The target is a transglutaminase-like domain-containing protein from Paracoccaceae, and the sequence used here may represent one domain of it. The site consists mainly of β-strands toward its C-terminus, together with neighbouring loops. The binder is a 91-residue miniprotein.

Target sequence: LLLRRYGLDEPLARIARFTGPFPVEYSPEEQIDLGPYLIADKPLDRDAVTEWIERAIPHLPGGTMQVLGALGAAIHSSFHYARREAEGVQTPAETIRLGSGTCRDFALLFMDAARSLGFATRFVTGYLHDEIADSDSGEDMTGGGATHAWADVFVPGAGWVEFDPTNRIIASRNLIRVATTRTPSQALPVRGTFAHEGGKLLAMEVAVSVTNEAT

Starting binder sequence: QRHILDYVEFSSLDDPDDDDADLTLDLNVFGDEIEIDVERDGDKVVVIVDAEIRRGGVRIDTEIRLVFEIKENAKITNIDIKVNPNLDDDN

In silico complex, binder last:
Amino acid sequence: LLLRRYGLDEPLARIARFTGPFPVEYSPEEQIDLGPYLIADKPLDRDAVTEWIERAIPHLPGGTMQVLGALGAAIHSSFHYARREAEGVQTPAETIRLGSGTCRDFALLFMDAARSLGFATRFVTGYLHDEIADSDSGEDMTGGGATHAWADVFVPGAGWVEFDPTNRIIASRNLIRVATTRTPSQALPVRGTFAHEGGKLLAMEVAVSVTNEAT
Amino acid sequence: QRHILDYVEFSSLDDPDDDDADLTLDLNVFGDEIEIDVERDGDKVVVIVDAEIRRGGVRIDTEIRLVFEIKENAKITNIDIKVNPNLDDDN
């Protein structure tokens, strides 16, 4: 279980104490509230996702956080991050087949894989804030300082916990939520259309700046 | 600092039957405050959208720069830009 923390916050302490079982146990109230987050976004890919999980994690651990940590680690190690400007999100089966994707592709794969294992998950769009100057640790954060996508899992006793399979980050204050949705198409930080009557789009550039607010 | 643009989705709706240079843009952007600037330079239109969000002790500034080619001899009758704030969906 890889935990990367930037600054002081409560989420790491909260999840460090959770030792709940796998399969996860949701209370009756939670089952009502979480229902929409338990159904795969891409149900036609179920067999591909299930087969991949069995290959990547042949023996699932008996604890919730261990399974989720293993799933994030499996995505991080199995697939090559490749920037893609083409619109849309790859299906989980496409990501598995291609062996590559962007943060939103990995988030969707994580989400549908976790849902197949009985975890309520949601798709999150936001920003990965790179507030530390210690990138000399030898690892560049993928997606830092830009729009980012990951998944939250509802963990009993802890609430929605961030899982970023792209960077193998769990519960970090540097993952700043802006939109949380059941499906990836609902959570794009920038989306639009234009009517092409005598013109065409030559270029689109998006620049995101995340700044700590000084006191 | 290296910033990696991760994902946006943007598509065009072509109208091949009309040579008029109407431009309509319907854009959804995460933003508490949104500013729009439109500049025309010959056969190009540059749209700059600045959106600001404040969350959890940080300020997030998004600048979207769109460059459209409009035929210079086209009859430009309208440039209609609609930008909607798209704040979080809290289910």
């Amino acid at each position: 279980l890889l935990l990367r923390r930037y600054g002081l916050d409560e989420p790491l302490a909260r999840i460090a104490r959770f030792t709940g079982p796998f399969p996860v146990e949701y209370s009756p109230e939670e089952q009502i509230d979480l229902g929409p987050y338990l159904i795969a976004d891409k149900p036609l890919d179920r067999d591909a996702v299930t087969e991949w999980i069995e290959r990547a994690i042949p023996h699932l651990p008996g604890g919730t956080m261990q399974v989720l940590g293993a799933l994030g680690a499996a995505i991080h190690s199995s697939f090559h991050y490749a920037r893609r400007e083409a619109e849309g999100v790859q299906t989980p089966a496409e990501t598995i087949r291609l062996g590559s994707g962007t943060c939103r592709d990995f988030a969707l794969l994580f989400m549908d894989a976790a849902r197949s294992l009985g975890f309520a998950t949601r798709f999150v769009t936001g920003y990965l804030h790179d507030e530390i100057a210690d990138s000399d640790s030898g690892e560049d954060m993928t997606g830092g300082g830009a729009t980012h996508a990951w998944a939250d899992v509802f963990v009993p006793g802890a609430g929605w916990v961030e899982f970023d399979p792209t960077n193998r980050i769990i519960a970090s204050r540097n993952l700043i939520r802006v939109a949380t949705t059941r499906t990836p198409s609902q959570a794009l930080p920038v989306r639009g259309t234009f009517a092409h009557e005598g013109g065409k789009l030559l270029a689109m550039e998006v620049a995101v700046s995340v700044t700590n607010e000084a006191t | 600092q290296r910033h990696i643009l991760d994902y946006v989705e943007f598509s065009s709706l072509d109208d091949p039957d009309d040579d008029d240079a109407d431009l309509t843009l319907d854009l959804n952007v995460f933003g508490d405050e949104i500013e729009i600037d439109v500049e025309r330079d010959g056969d190009k239109v540059v749209v700059i959208v600045d959106a600001e969000i404040r969350r959890g002790g940080v300020r997030i500034d998004t600048e979207i720069r769109l460059v459209f080619e409009i035929k210079e001899n086209a009859k430009i009758t309208n440039i209609d830009i609609k930008v909607n704030p798209n704040l979080d969906d809290d289910n």

All structures are computer models, and all effects on binding are predicted from them rather than measured. Each variant is built on and compared with the template, the best design up to that point. Mutated positions belong to the binder, and their contact partners belong to the target.

Changing glutamine 1 to asparagine seems to do nothing for predicted binding. Gln1 has no stable partner, and Asn1 only grazes target Ala146. The pose shifts, exchanging contacts near the binder's N-terminus for others at target Phe194 and His196. The template is kept.

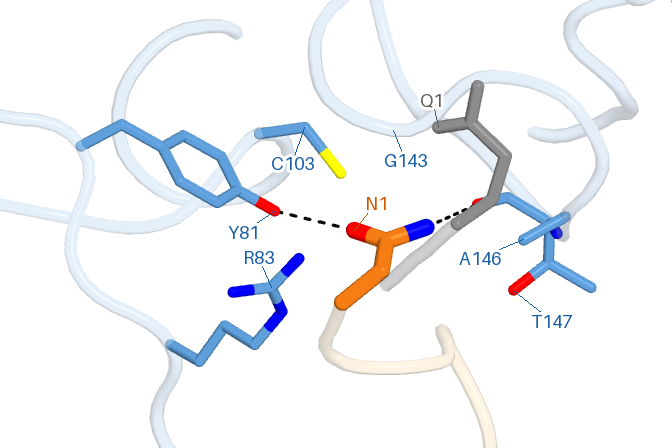
Glutamine 1 to asparagine near target Ala146 and Thr147, with the old side chain in gray, the new one in orange and target residues in blue. The close-ups each come from a single predicted structure, whose polar contacts are dashed; only those that persist from model to model count as bonds in the text.

The complex with the tyrosine 7 to glutamate variant is predicted to be about as tight as the template's. Loop residue Tyr7 rests against target Arg104, whereas Glu7 forms a salt bridge with it and touches Leu188. The charge pair may simply replace what the ring provides, and the mutation is not retained.

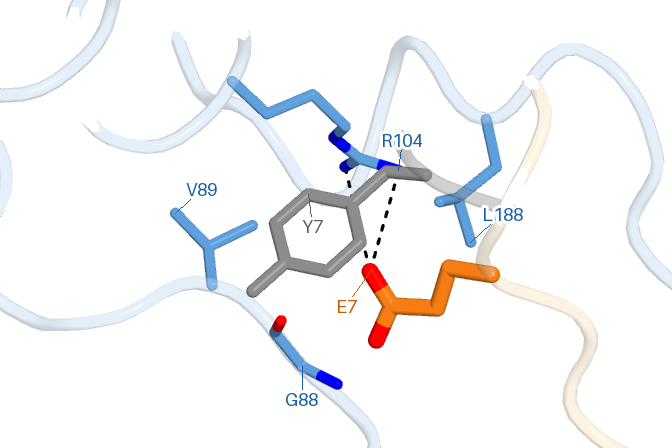
Tyrosine 7 to glutamate, with target Arg104 and Leu188.

The variant combining aspartate 14 to serine and leucine 23 to glutamine looks like a worse binder in the model and is discarded. Position 14 loses a marginal loop contact with target His196. Gln23, in strand 2, keeps the leucine's contact with Phe194 and adds hydrogen bonds to the target backbone, but the pose shifts and binder Glu9 loses its pairing with Val190. A polar amide may suit the aromatic Phe194 less well than leucine does, although the mutations are not separated.

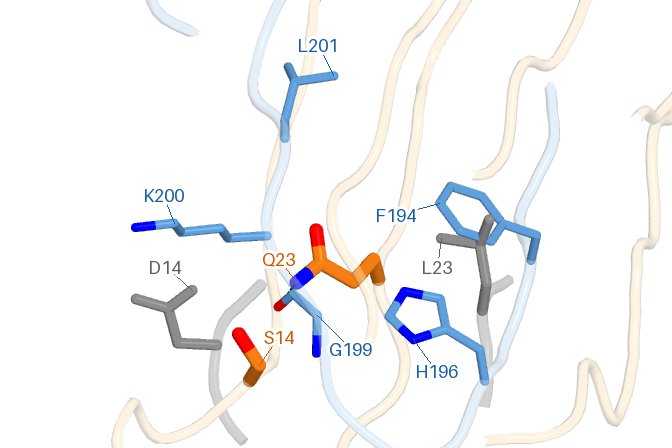
Leucine 23 to glutamine and aspartate 14 to serine, with target Phe194, His196 and Gly199.

Changing aspartate 26 to glutamate and valine 58 to phenylalanine seems to help predicted binding. In strand 2, the backbone partner of position 26 moves from target Thr193 to Arg191, with which Glu26 also forms a salt bridge. In strand 5, Phe58 keeps the valine's contacts with His129, Ile176 and Val210 and extends to Arg173 and Asn212. Either the charge pair or the broader ring could account for the gain, and both pass into the new template.

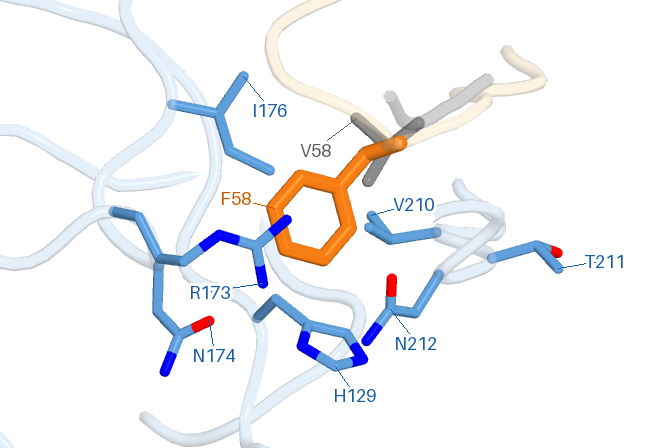
Valine 58 to phenylalanine, with target His129, Arg173, Ile176, Val210 and Asn212.

With aspartate 15 to glutamine and threonine 24 to asparagine, the modelled complex is about as tight as before. Gln15 trades faint loop contacts at target His196 and Glu197 for contact with Ala195. Position 24 pairs with Thr193 through its backbone, which either residue can do. Neither mutation is kept.

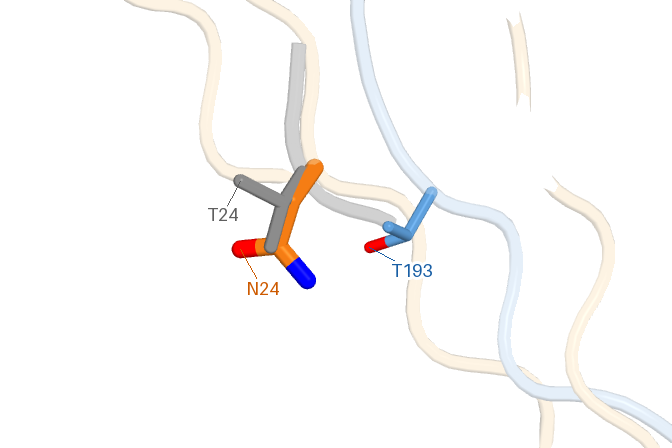
Threonine 24 to asparagine, with target Thr193.

The threonine 62 to glutamate variant looks like a better binder in the model and becomes the template. Thr62, in strand 5, hydrogen bonds to target Tyr127. Glu62 preserves that bond and also lies against Tyr127, Val206 and Val208. The longer side chain probably helps by covering nonpolar surface with its methylene groups while still offering a polar tip.

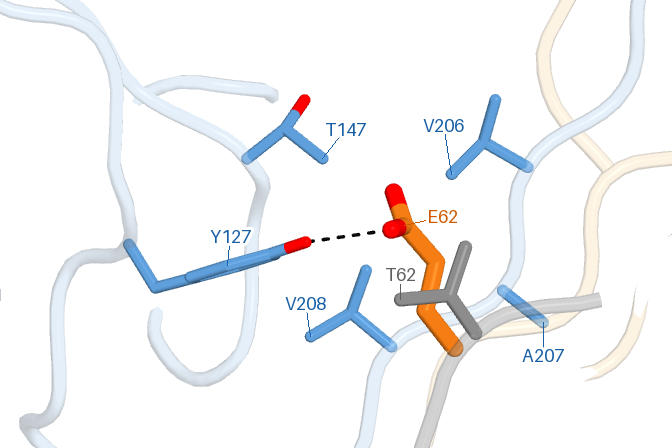
Threonine 62 to glutamate, with target Tyr127, Thr147, Val206 and Val208.

Changing aspartate 6 to histidine and aspartate 14 to serine seems to leave predicted binding unchanged, and the template stays. His6 gives up a hydrogen bond to target Thr102 and touches Pro189 instead, while Ser14 loses a bond to the Gly198 backbone. These loop bonds appear dispensable. Tolerance of Ser14 here also suggests that Gln23 causes the earlier decline, though the backgrounds differ.

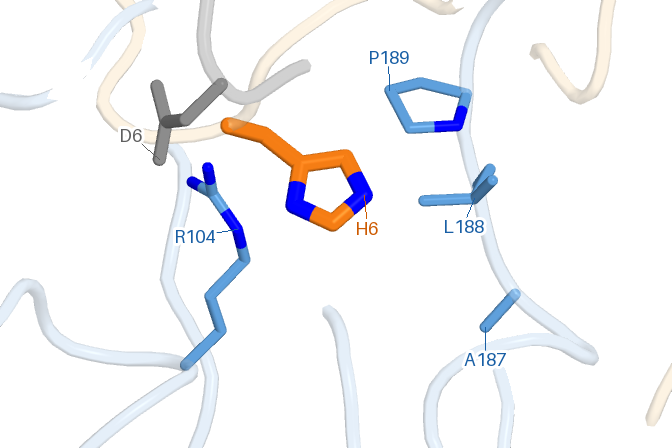
Aspartate 6 to histidine, with target Arg104 and Pro189.

The valine 67 to glutamate variant is predicted to bind as tightly as the template and is not retained. Glu67 loses the valine's close fit against target Ala203 but still touches Leu202 and pairs with the backbone of both. The main chain probably matters most at this strand 5 position.

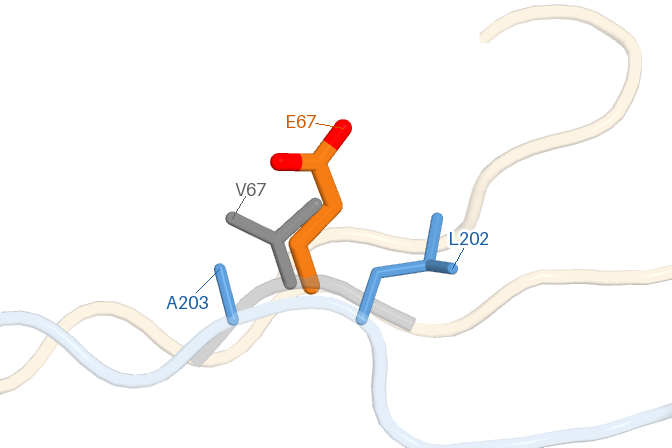
Valine 67 to glutamate, with target Leu202 and Ala203.

The variant with glutamine 1 to proline and asparagine 91 to aspartate looks neither better nor worse in the model. Position 1 exchanges a glancing contact with target Val206 for one with Ala146, and position 91 has no stable partner in either form. The chain ends appear to contribute little, and the template is unchanged.

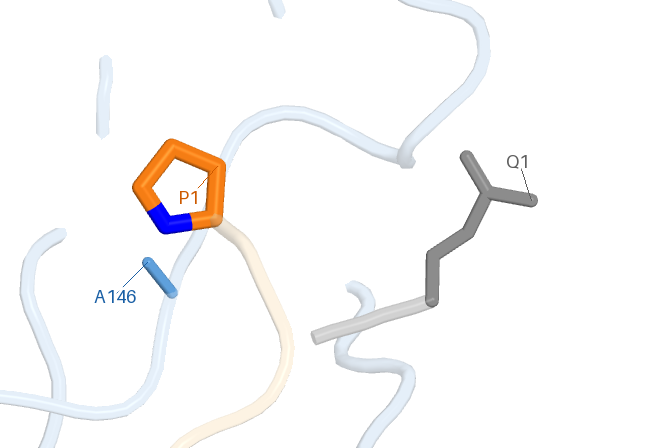
Glutamine 1 to proline, with target Ala146.

Changing glutamate 26 to alanine and isoleucine 60 to valine seems to have no effect on predicted binding. Ala26 keeps only the backbone pairing with target Arg191. Val60, in strand 5, no longer reaches Ile176 but still meets Tyr127 and Val210. The apparent dispensability of the Glu26 side chain points to Phe58 as the likelier source of their joint gain. The template keeps Glu26 and Ile60.

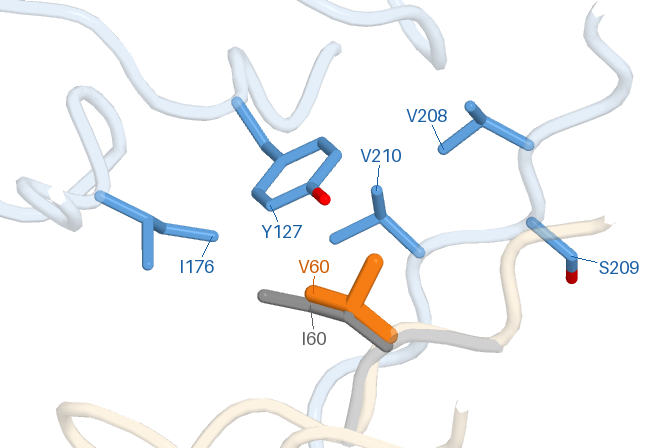
Isoleucine 60 to valine, with target Tyr127, Ile176 and Val210.

With serine 11 to arginine and aspartate 19 to lysine, the complex is expected to be as tight as the template's. Arg11 preserves the backbone bonds from strand 1 to target Gly192 and Phe194 and adds contact with Thr193, while loop position 19 only skims His196 with either charge. Binder Lys71 loses its salt bridge to Glu197, possibly offsetting any gain. Neither mutation is kept.

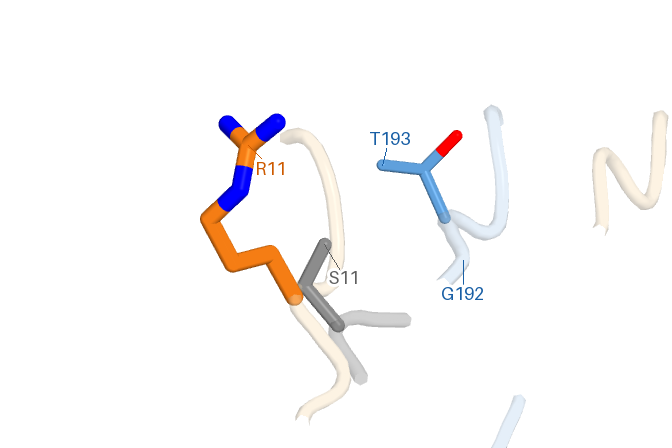
Serine 11 to arginine, with target Gly192 and Thr193.

The histidine 3 to tyrosine, aspartate 61 to asparagine variant looks equivalent to the template in predicted binding and is set aside. His3 brushes target Arg83, whereas Tyr3 settles against Ala146. Position 61 pairs with the Ser209 backbone in both forms, so its charge appears unimportant.

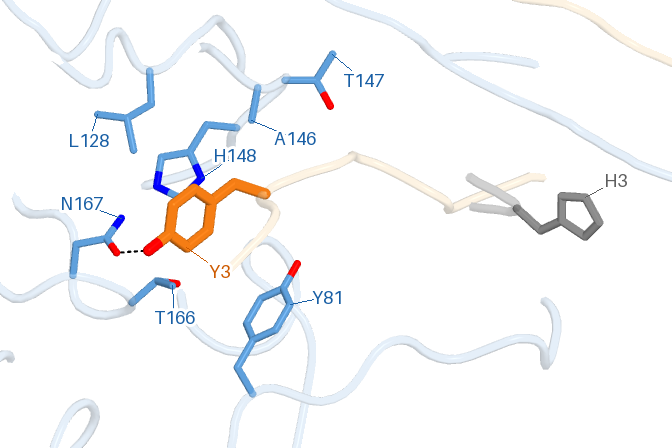
Histidine 3 to tyrosine, with target Ala146 and Thr147.

Changing threonine 24 to arginine seems to do nothing for predicted binding, and the template stays. Like threonine and asparagine, arginine pairs with target Thr193 through the backbone, which probably explains why such different side chains are interchangeable here.

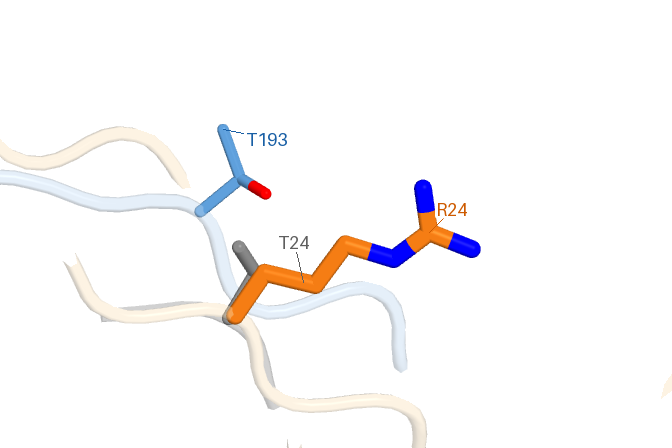
Threonine 24 to arginine, with target Thr193.

The complex with the phenylalanine 58 to serine variant is predicted to be less tight, and Phe58 is kept. Serine hydrogen bonds to target Asn212 but gives up the ring's contacts with His129, Arg173, Ile176 and Val210. Together with the earlier replacement of valine, this suggests that the patch rewards a large hydrophobic side chain, for which a small polar one cannot substitute.

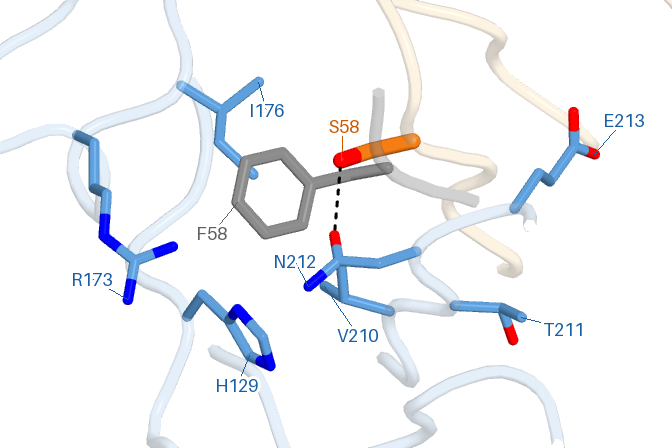
Phenylalanine 58 to serine, with target His129, Arg173, Ile176, Val210 and Asn212.

The variant with valine 29 to phenylalanine and glutamate 69 to arginine looks like a better binder in the model and becomes the template. Val29, in the loop after strand 2, only grazes target Pro189, whereas Phe29 lies against Ala179 and Ala187. Arg69, in strand 5, loses side-chain contact with Lys200 but keeps the backbone bond to it and the contact with Leu202. Covering the alanines with a ring is a plausible source of the gain, but neither mutation is tested alone.

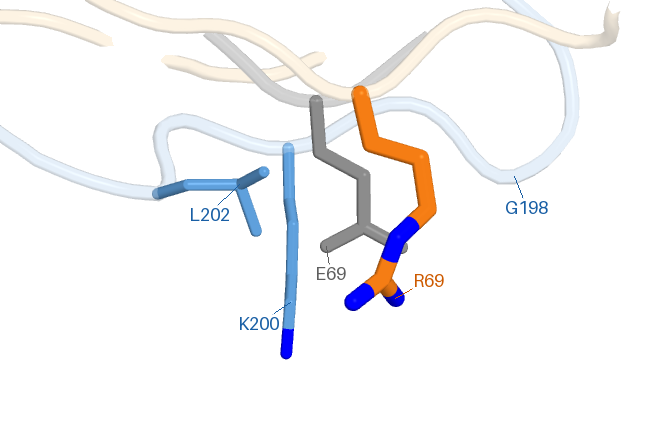
Glutamate 69 to arginine, with target Lys200 and Leu202.

Changing glutamate 26 to glutamine and glutamate 63 to arginine seems to leave predicted binding where it is. Gln26 loses the salt bridge to target Arg191 but keeps the backbone pairing, as alanine does. Position 63, in strand 5, pairs with the Ala207 backbone whatever its charge. Neither acidic side chain appears essential, and the template stays.

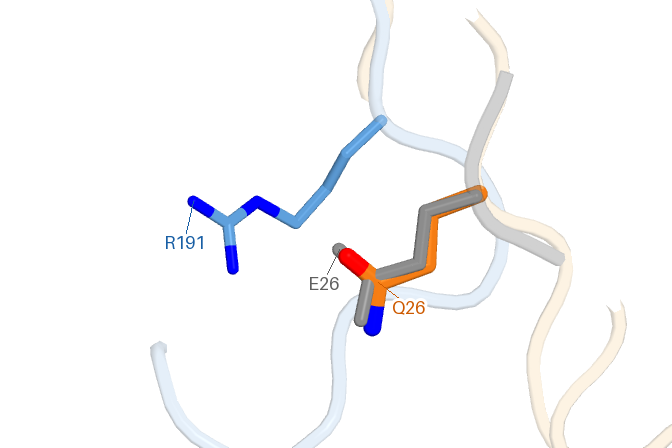
Glutamate 26 to glutamine, with target Arg191.

The asparagine 28 to glutamate variant is predicted to bind less tightly than the template and is discarded. Both residues pair with and touch target Pro189 at the end of strand 2, but only asparagine hydrogen bonds to the Leu188 backbone. The likely reason is that its amide can donate a hydrogen bond to a carbonyl, which a carboxylate cannot. Binder Val8 also loses contact with Val190.

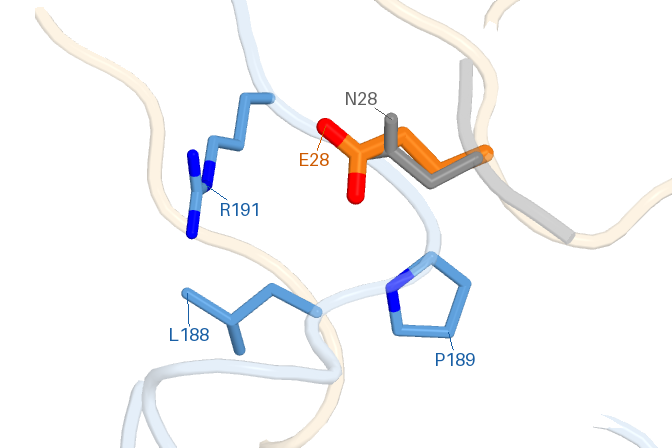
Asparagine 28 to glutamate, with target Leu188, Pro189 and Arg191.

The variant with arginine 2 to tyrosine and leucine 5 to threonine looks neither better nor worse in the model and is not retained. Position 2 loses contacts that are already faint, and position 5 moves from target Glu85 and Met204 to Arg84. The N-terminal loop again appears to rearrange at little cost.

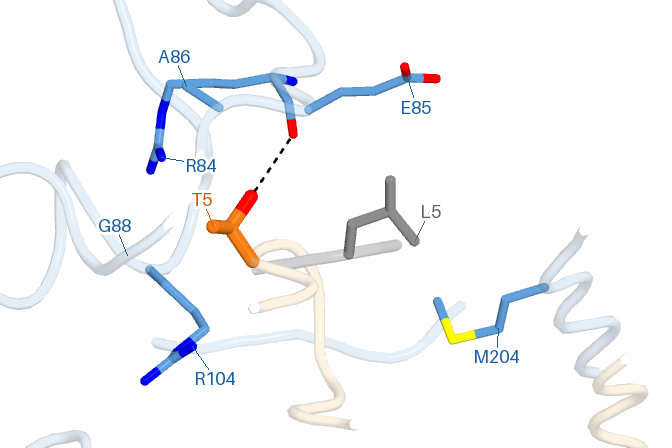
Leucine 5 to threonine, with target Arg84, Glu85 and Met204.

The best design carries aspartate 26 to glutamate, valine 29 to phenylalanine, valine 58 to phenylalanine, threonine 62 to glutamate and glutamate 69 to arginine. It is predicted to bind far better than the starting design, and its interface is modelled with confidence.

Final binder sequence: QRHILDYVEFSSLDDPDDDDADLTLELNFFGDEIEIDVERDGDKVVVIVDAEIRRGGFRIDEEIRLVFRIKENAKITNIDIKVNPNLDDDN

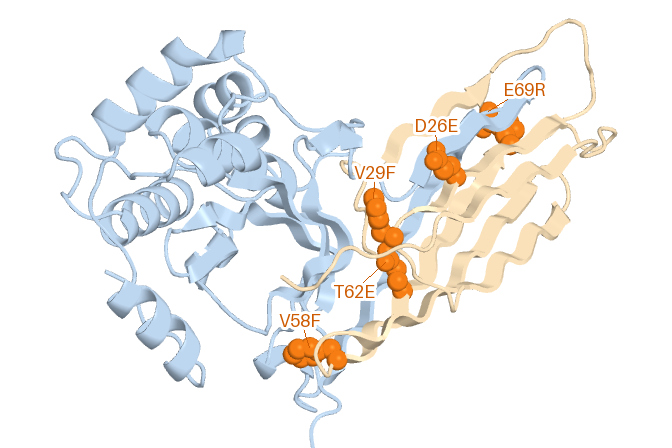
The final complex, with the target in pale blue, the binder in pale orange and the side chains that differ from the start as orange spheres.

The predictions favor a binder that pairs backbone to backbone with the target's strands, with strands 1 and 2 along target Pro189 to His196 and strand 5 along Lys200 to Glu213. Binder positions 11, 24, 26, 61, 63 and 67 act largely through this pairing and accept different side chains. Nonpolar binder residues, including Phe10, Leu23, Leu66 and Phe68, cover the target surface around Phe194, Leu201 and Met204.

The best-supported side-chain preferences are a large hydrophobic ring at position 58 against target His129, Ile176 and Val210, a long side chain with a hydrogen-bonding tip at 62 beside Tyr127, and an amide at 28 for the Leu188 backbone. Phe29 and Arg69 are favored as a pair. The predictions argue against a small polar residue at 58, glutamate at 28 and, less certainly, glutamine at 23, and they show little to gain from altering the chain ends or adding peripheral salt bridges.